User: Which surface of this bacterial CBS domain-containing protein does the 77-residue minibinder cover?

Target: MPCIYQELEIKTLQVAATLCDPNKHPQEKVSLEDPAIDIMTDLTSIAAVTISPSLSLSEATDRMLKMKVKLLFVTDSKERIVGLITYSDIQGERPIQFQQSNGIPRSEVCVLDIMTGIENIEVLDWSAVEKARVGDIALTMKKLNRQHALVLEQPAEGTYQIRGIFSISLLSKLLGFQLDTTEVAKTFAEFERVLGCDA

Starting binder: SDMEEIKKLLQKALNRYKNGETSEEQAKSRAKPLRDYYVFRVFGGPEYYELFDEDSYENGEDFAEALLKAIEEELKQ

In silico complex, binder last:
């Protein structure tokens, strides 16, 4: 019986070529009309970088540097999410304020003291995100006045997983706002300008 | 473990209060995020934080000592 498959043509390399590198390829800009999933960090493709809530701020900084991330997912010993901590959280005013309010040295301030606890993190349904556009996410995050939003999926009854995360810093960059990503208020002002939703 | 580390932090906060280095309100304030994590770890979520309510205790020292006992029982498994 004849084979149903065909051998492909084989050639020798006759031109100069470079290797593709997903880390060197600049991210393409997006528009407000593009699918929201284009600006989501997809945790089914990119592993979340986690940290224990009991570790020090110095240890959190070291992990961010080693793993080349500015956000860590804080998880308990059963791998359940309990919060988020960012480099900005550690470098901002929260650690000093916590030290002063509690009368403790910085070395005793840990991740759980500075993190944004899960009860203060906004969650979007995956079913809604799948149908959303970039502009919908920008409007939503501006309205919430939040730097991050998690995406929750229920893959089976009684089972919940964090499918992804949106950040205003990535969104601002992909929309081409040429802003310092640490300037949250200016980022939201640019969202308002491009969305045209100001009354 | 995380529970052993939060036990150490709580003990330090109690010692500072007993040594006159901090106020009762500071000791209570230090204990609250440790209580939150303990309750999350044991009961599974932030909706249970009221099960270990600081206002159910006569003062912040009693609250912190009760939490320390609860953590010690959890560590025995």
């Amino acid at each position: 019986m004849p084979c149903i498959y065909q051998e492909l043509e084989i050639k020798t390399l006759q031109v100069a070529a470079t290797l593709c590198d997903p880390n060197k390829h600049p991210q393409e800009k997006v528009s407000l009309e593009d699918p929201a999933i284009d600006i989501m960090t997809d945790l089914t493709s990119i592993a979340a970088v986690t940290i224990s809530p009991s570790l020090s701020l110095s240890e959190a900084t070291d992990r961010m540097l080693k793993m080349k991330v500015k956000l860590l997912f804080v998880t308990d010993s059963k791998e359940r999410i309990v919060g988020l901590i960012t480099y900005s959280d550690i470098q901002g005013e929260r650690p000093i304020q916590f030290q002063q309010s509690n009368g403790i040295p910085r070395s005793e301030v840990c991740v759980l003291d500075i993190m944004t606890g899960i009860e203060n993190i906004e969650v979007l349904d995956w079913s809604a995100v799948e149908k959303a556009r970039v502009g919908d996410i920008a409007l939503t995050m501006k309205k919430l006045n939040r730097q991050h939003a998690l995406v929750l999926e229920q893959p089976a009854e009684g089972t919940y997983q964090i499918r992804g995360i949106f950040s205003i810093s990535l969104l601002s960059k992909l929309l081409g706002f040429q802003l310092d990503t640490t300037e949250v208020a200016k980022t939201f002002a640019e969202f308002e300008r491009v969305l045209g939703c100001d009354a | 473990s995380d529970m052993e580390e939060i036990k150490k932090l709580l003990q330090k906060a109690l010692n500072r209060y007993k040594n006159g280095e901090t106020s009762e309100e500071q000791a209570k304030s230090r204990a609250k995020p440790l209580r939150d994590y303990y309750v999350f770890r044991v009961f599974g979520g932030p909706e249970y934080y009221e099960l270990f309510d600081e206002d159910s205790y006569e003062n912040g020292e009693d609250f912190a000592e009760a939490l320390l006992k609860a953590i010690e029982e959890e560590l025995k498994q």

Advisor: A patch made mostly of loops and helices. Binder helix 1 meets target S52 to S54 and E108, helix 2 stretches from target F98 and N102 to R80 and V82, and helix 3 reaches target I118 and E119. All structures and binding effects here are computed, not measured. Each mutant is compared with the reference, the best design so far.

User: Is the binder worse after A13L than at the start?

Advisor: Yes, it is predicted to bind far worse. A13, in binder helix 1, has no stable target contact, and the mutant has no reliable placement. Contacts don't explain this; perhaps leucine crowds the binder's own fold.

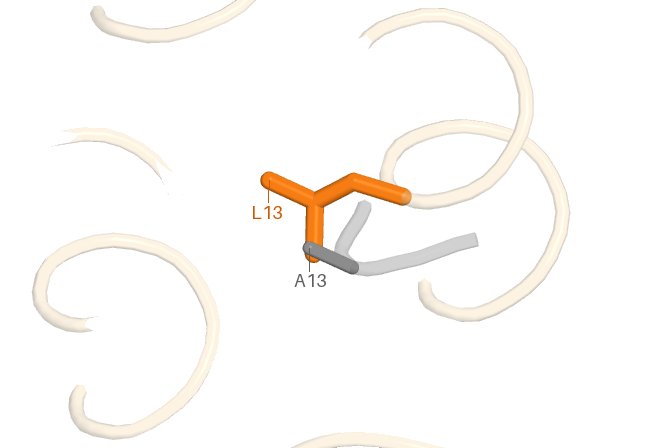
A13L, with the old side chain gray and the new orange; target residues, blue in close-ups, are too distant to appear here. These views use one predicted model apiece and draw its polar contacts as dashes; a bond that most other predictions lack is treated as absent in the text.

User: If we swap in P33A, does the binder hold on differently?

Advisor: Yes, its predicted hold is far weaker, with no convincing bound arrangement. P33, in binder helix 2, rests against target F98, and alanine may offer that aromatic ring too little surface.

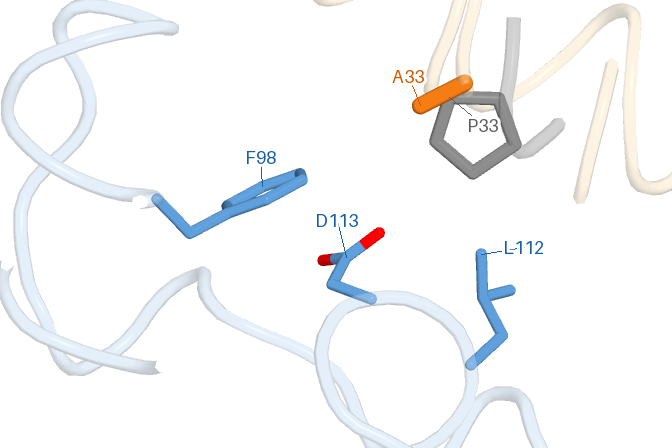
P33A beside target F98, L112 and D113.

User: How would binding shift with S29T?

Advisor: It is expected to weaken greatly. S29, in binder helix 2, hydrogen-bonds to target N102, whereas the mutant cannot be placed reliably. Threonine keeps the hydroxyl, but its extra methyl may spoil the geometry.

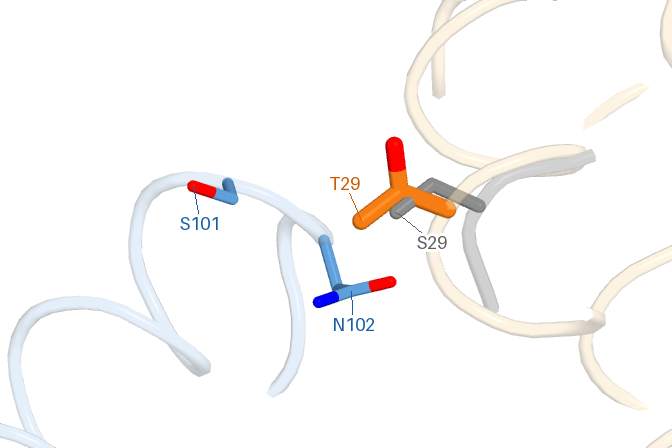
S29T beside target S101 and N102.

User: Does L34F make a worse binder than the reference?

Advisor: No, predicted binding improves. Leucine on binder helix 2 only grazes target L112, while phenylalanine packs against it, probably burying more nonpolar surface. Binder D2 loses its hydrogen bonds to target S52 and S54 and its contact with P53, yet this mutant becomes the reference.

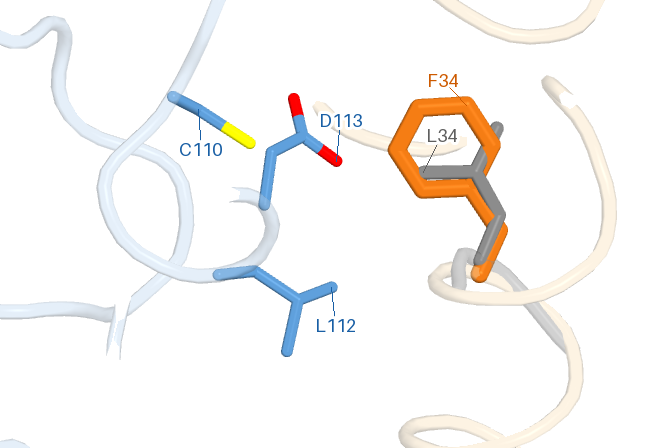
L34F beside target C110, L112 and D113.

User: With R41L and L51E together, does the hold change?

Advisor: Not really; the modelled hold is about the same, so neither is kept. Binder position 41, in helix 2, trades hydrogen bonds to target S77 and R80 for packing against D76. Binder D2 regains contacts with target P53 and S54, possibly compensating. Position 51, in binder helix 3, makes no lasting target contact either way.

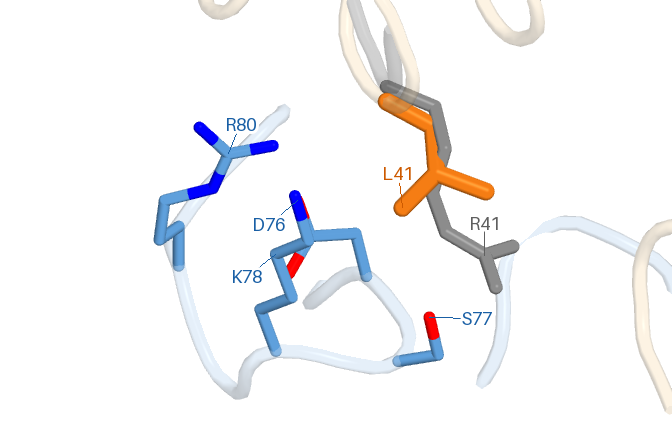
R41L beside target D76, S77, K78 and R80.

User: How would binding respond to P33D?

Advisor: It is predicted to weaken sharply, leaving no trustworthy pose. The binder's proline now touches both target F98 and L112, a nonpolar patch that probably suits a charged aspartate poorly.

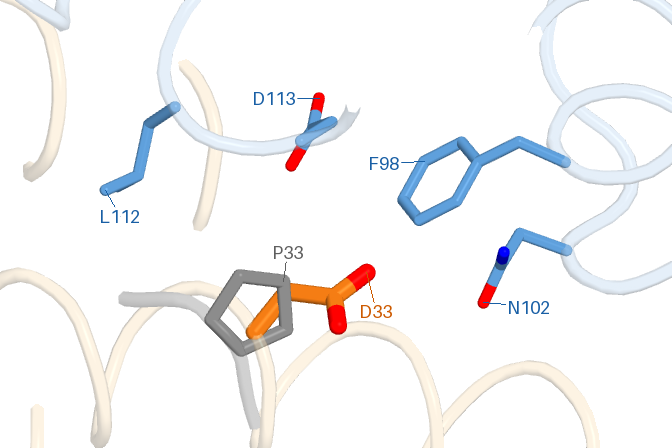
P33D laid onto the reference pose, near target F98, L112 and D113.

User: Is the binder worse after P33A plus R41I?

Advisor: Yes, far worse in the prediction. Binder A33 leaves target F98 and merely brushes L112 and D113, while binder I41 exchanges arginine's hydrogen bonds for contact with target D76. Binder R30, Y37 and F40 also lose packing. Since P33A is harmful alone, it plausibly contributes here.

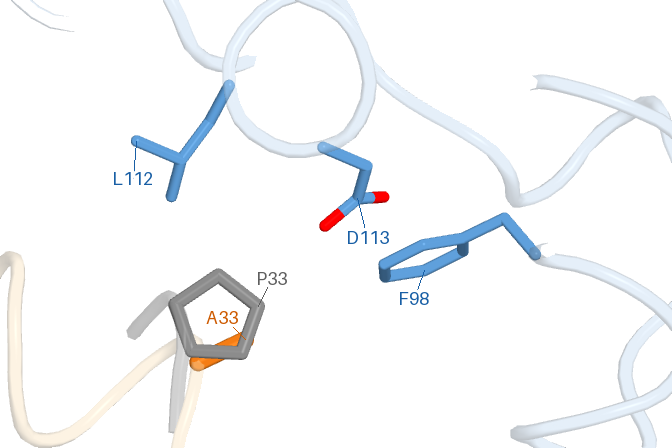
P33A in the double mutant, beside target F98, L112 and D113.

User: If we swap in Y37L and F40L, is the hold any different?

Advisor: Yes, it is predicted to hold on better, and both helix 2 replacements join L34F in the reference. Binder L37 keeps target P53 and L112 but releases D76; binder L40 keeps target V82 and trades R80 for I118. Binder D2 also recovers contacts along target S52 to S54. Leucines may match these nonpolar partners better, though neither replacement can be credited separately.

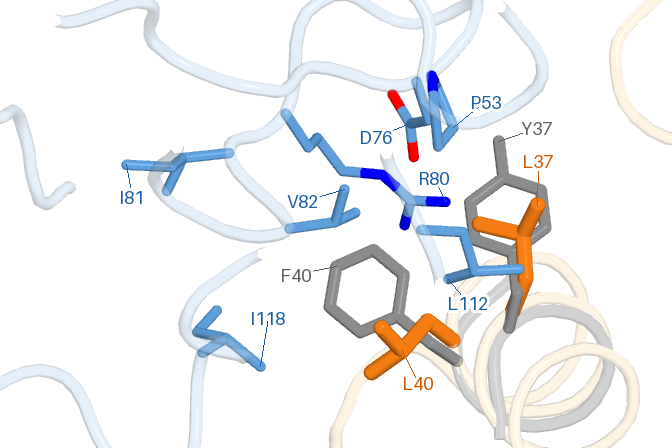
Y37L and F40L among target P53, D76, R80, V82, L112 and I118.

User: How would binding shift if the binder took on R16W?

Advisor: Predicted binding drops steeply, and no dependable pose emerges. R16, in binder helix 1, forms a salt bridge with target E108, which bulky, neutral tryptophan cannot reproduce.

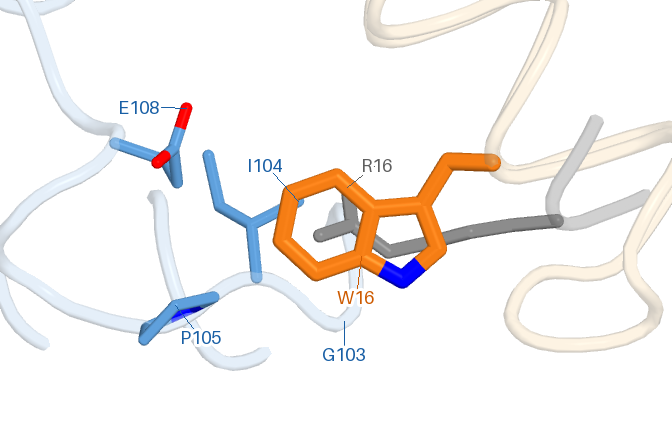
R16W beside target G103, I104, P105 and E108.

User: Do I6T and S29T together make a worse binder?

Advisor: Yes, computed binding is much worse. Binder position 6, in helix 1, loses its faint touch on target L112, and binder T29 skims target N102 without serine's hydrogen bond. Binder D2 and L9 lose contacts too. This agrees with S29T alone, leaving I6T's share unclear.

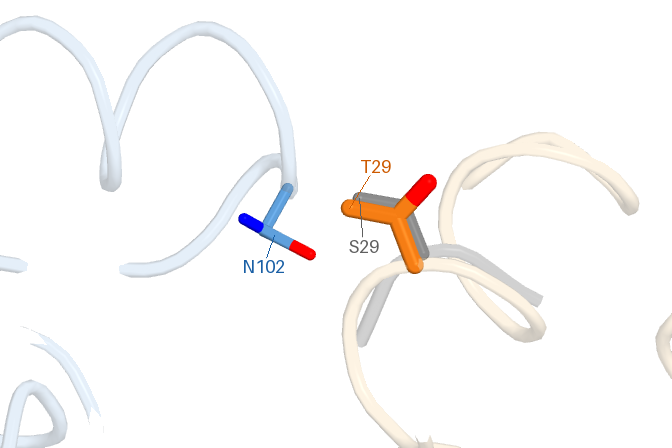
S29T in the double mutant, beside target N102.

User: Does the binder hold on differently with D2K and R16K?

Advisor: Yes, it loses much of its predicted hold and has no credible placement. In binder helix 1, D2 hydrogen-bonds to target S52 and S54, and R16 pairs with target E108. Lysine cannot accept hydrogen bonds like aspartate, and it keeps arginine's charge without its shape. Either replacement could be responsible.

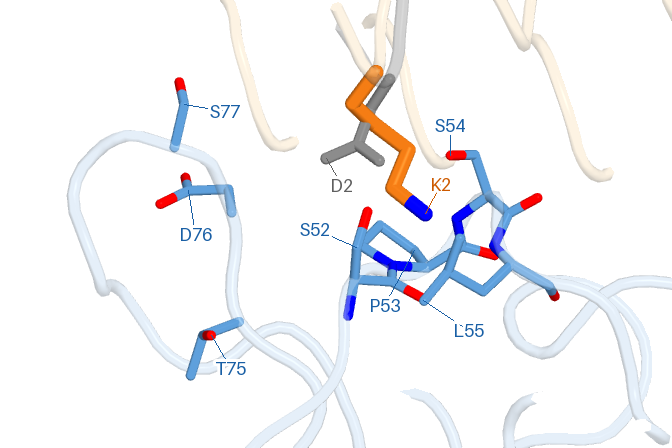
D2K laid onto the reference pose, near target S52, P53 and S54.

User: What would Q26N do to binding?

Advisor: It is expected to weaken it greatly. At this position in binder helix 2, both glutamine and the shorter asparagine lie against target N102, so the contacts leave the loss unexplained.

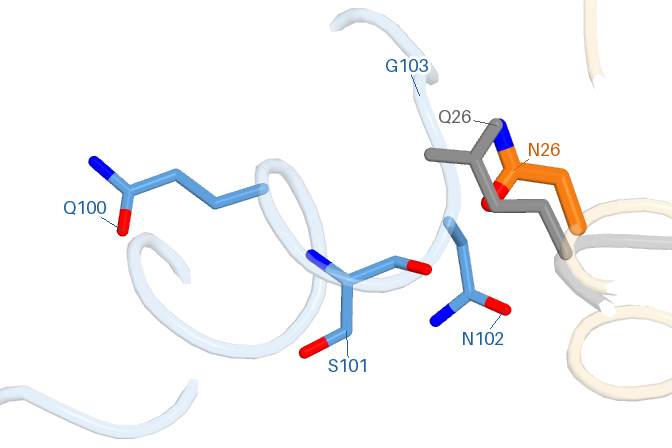
Q26N beside target Q100, S101, N102 and G103.

User: Is the binder worse with P33T and L37K?

Advisor: Yes, it is modelled to bind far worse. Binder T33 keeps target F98 but loses L112. Binder K37 still touches target L112 and hydrogen-bonds to the backbone of L112 and D113, but leaves P53. Binder helix 1 gains some contacts, while binder L40 loses target V82. Lost nonpolar packing may outweigh the gains, though neither replacement is isolated.

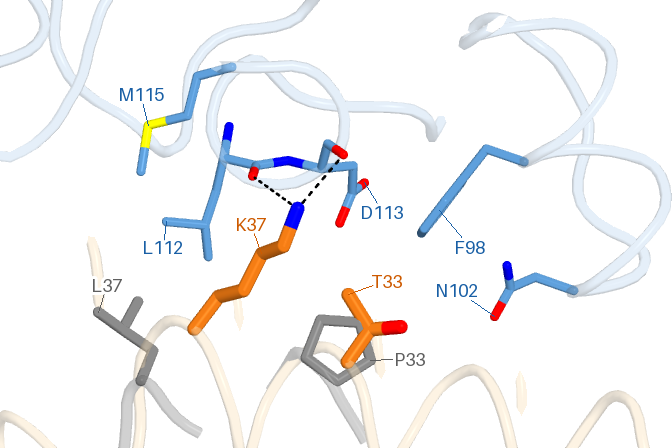
P33T and L37K, with the old binder laid onto the new pose, near target F98, L112 and D113.

User: If we swap in E5M, does the hold change?

Advisor: Not really; predicted binding is about the same, and the reference stays. Either side chain on binder helix 1 rests against target S54, suggesting that this contact needs no charge.

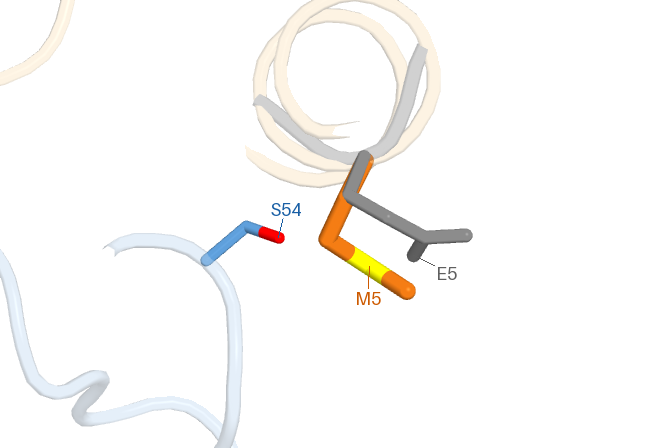
E5M beside target S54.

User: How would binding shift with R30Q?

Advisor: It is predicted to weaken severely, with no reliable pose. R30, in binder helix 2, packs against target F98, N102 and I104, makes backbone-mediated hydrogen bonds with N102 and E108, and forms a salt bridge with D113. Shorter, neutral glutamine probably cannot sustain that network.

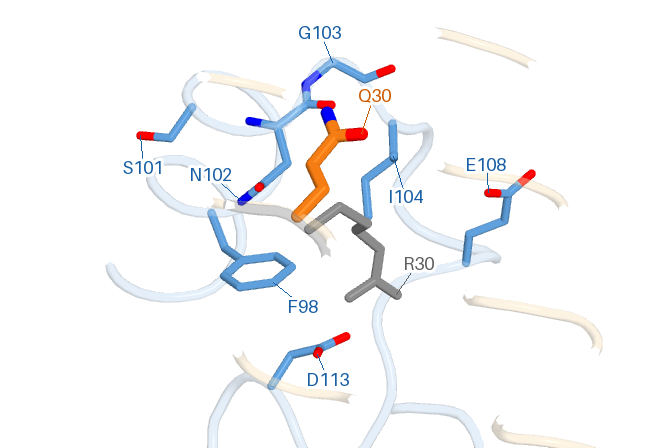
R30Q laid onto the reference pose, near target F98, N102, I104, E108 and D113.

User: Which design comes out best overall?

Advisor: The one carrying L34F, Y37L and F40L. It is predicted to bind far better than the start, with a confidently modelled interface.

Its sequence: SDMEEIKKLLQKALNRYKNGETSEEQAKSRAKPFRDLYVLRVFGGPEYYELFDEDSYENGEDFAEALLKAIEEELKQ

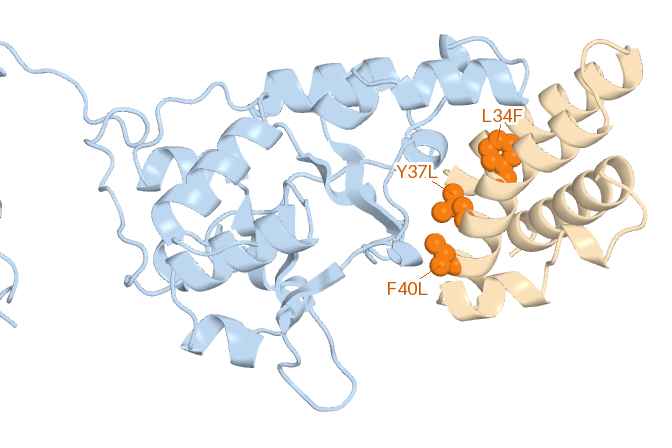
The whole final complex, with the target pale blue, the binder pale orange and the side chains from L34F, Y37L and F40L as orange spheres.

User: What does this target want from a binder?

Advisor: The predictions favor a nonpolar face on binder helix 2: proline at 33 against target F98 and L112, phenylalanine at 34 against L112, and leucines at 37 and 40, tried as a pair, over target P53, L112, V82 and I118.

Around that face, they favor keeping binder R30 for target D113 and its surroundings, binder S29 and Q26 for target N102, and probably binder R16 for target E108 and binder D2 for target S52 and S54. Binder positions 5, 41 and 51 look more tolerant. The predictions argue against leucine at binder position 13, threonine at 29, shorter side chains at 26 or 30, and replacing P33, and they suggest keeping charge off the nonpolar face.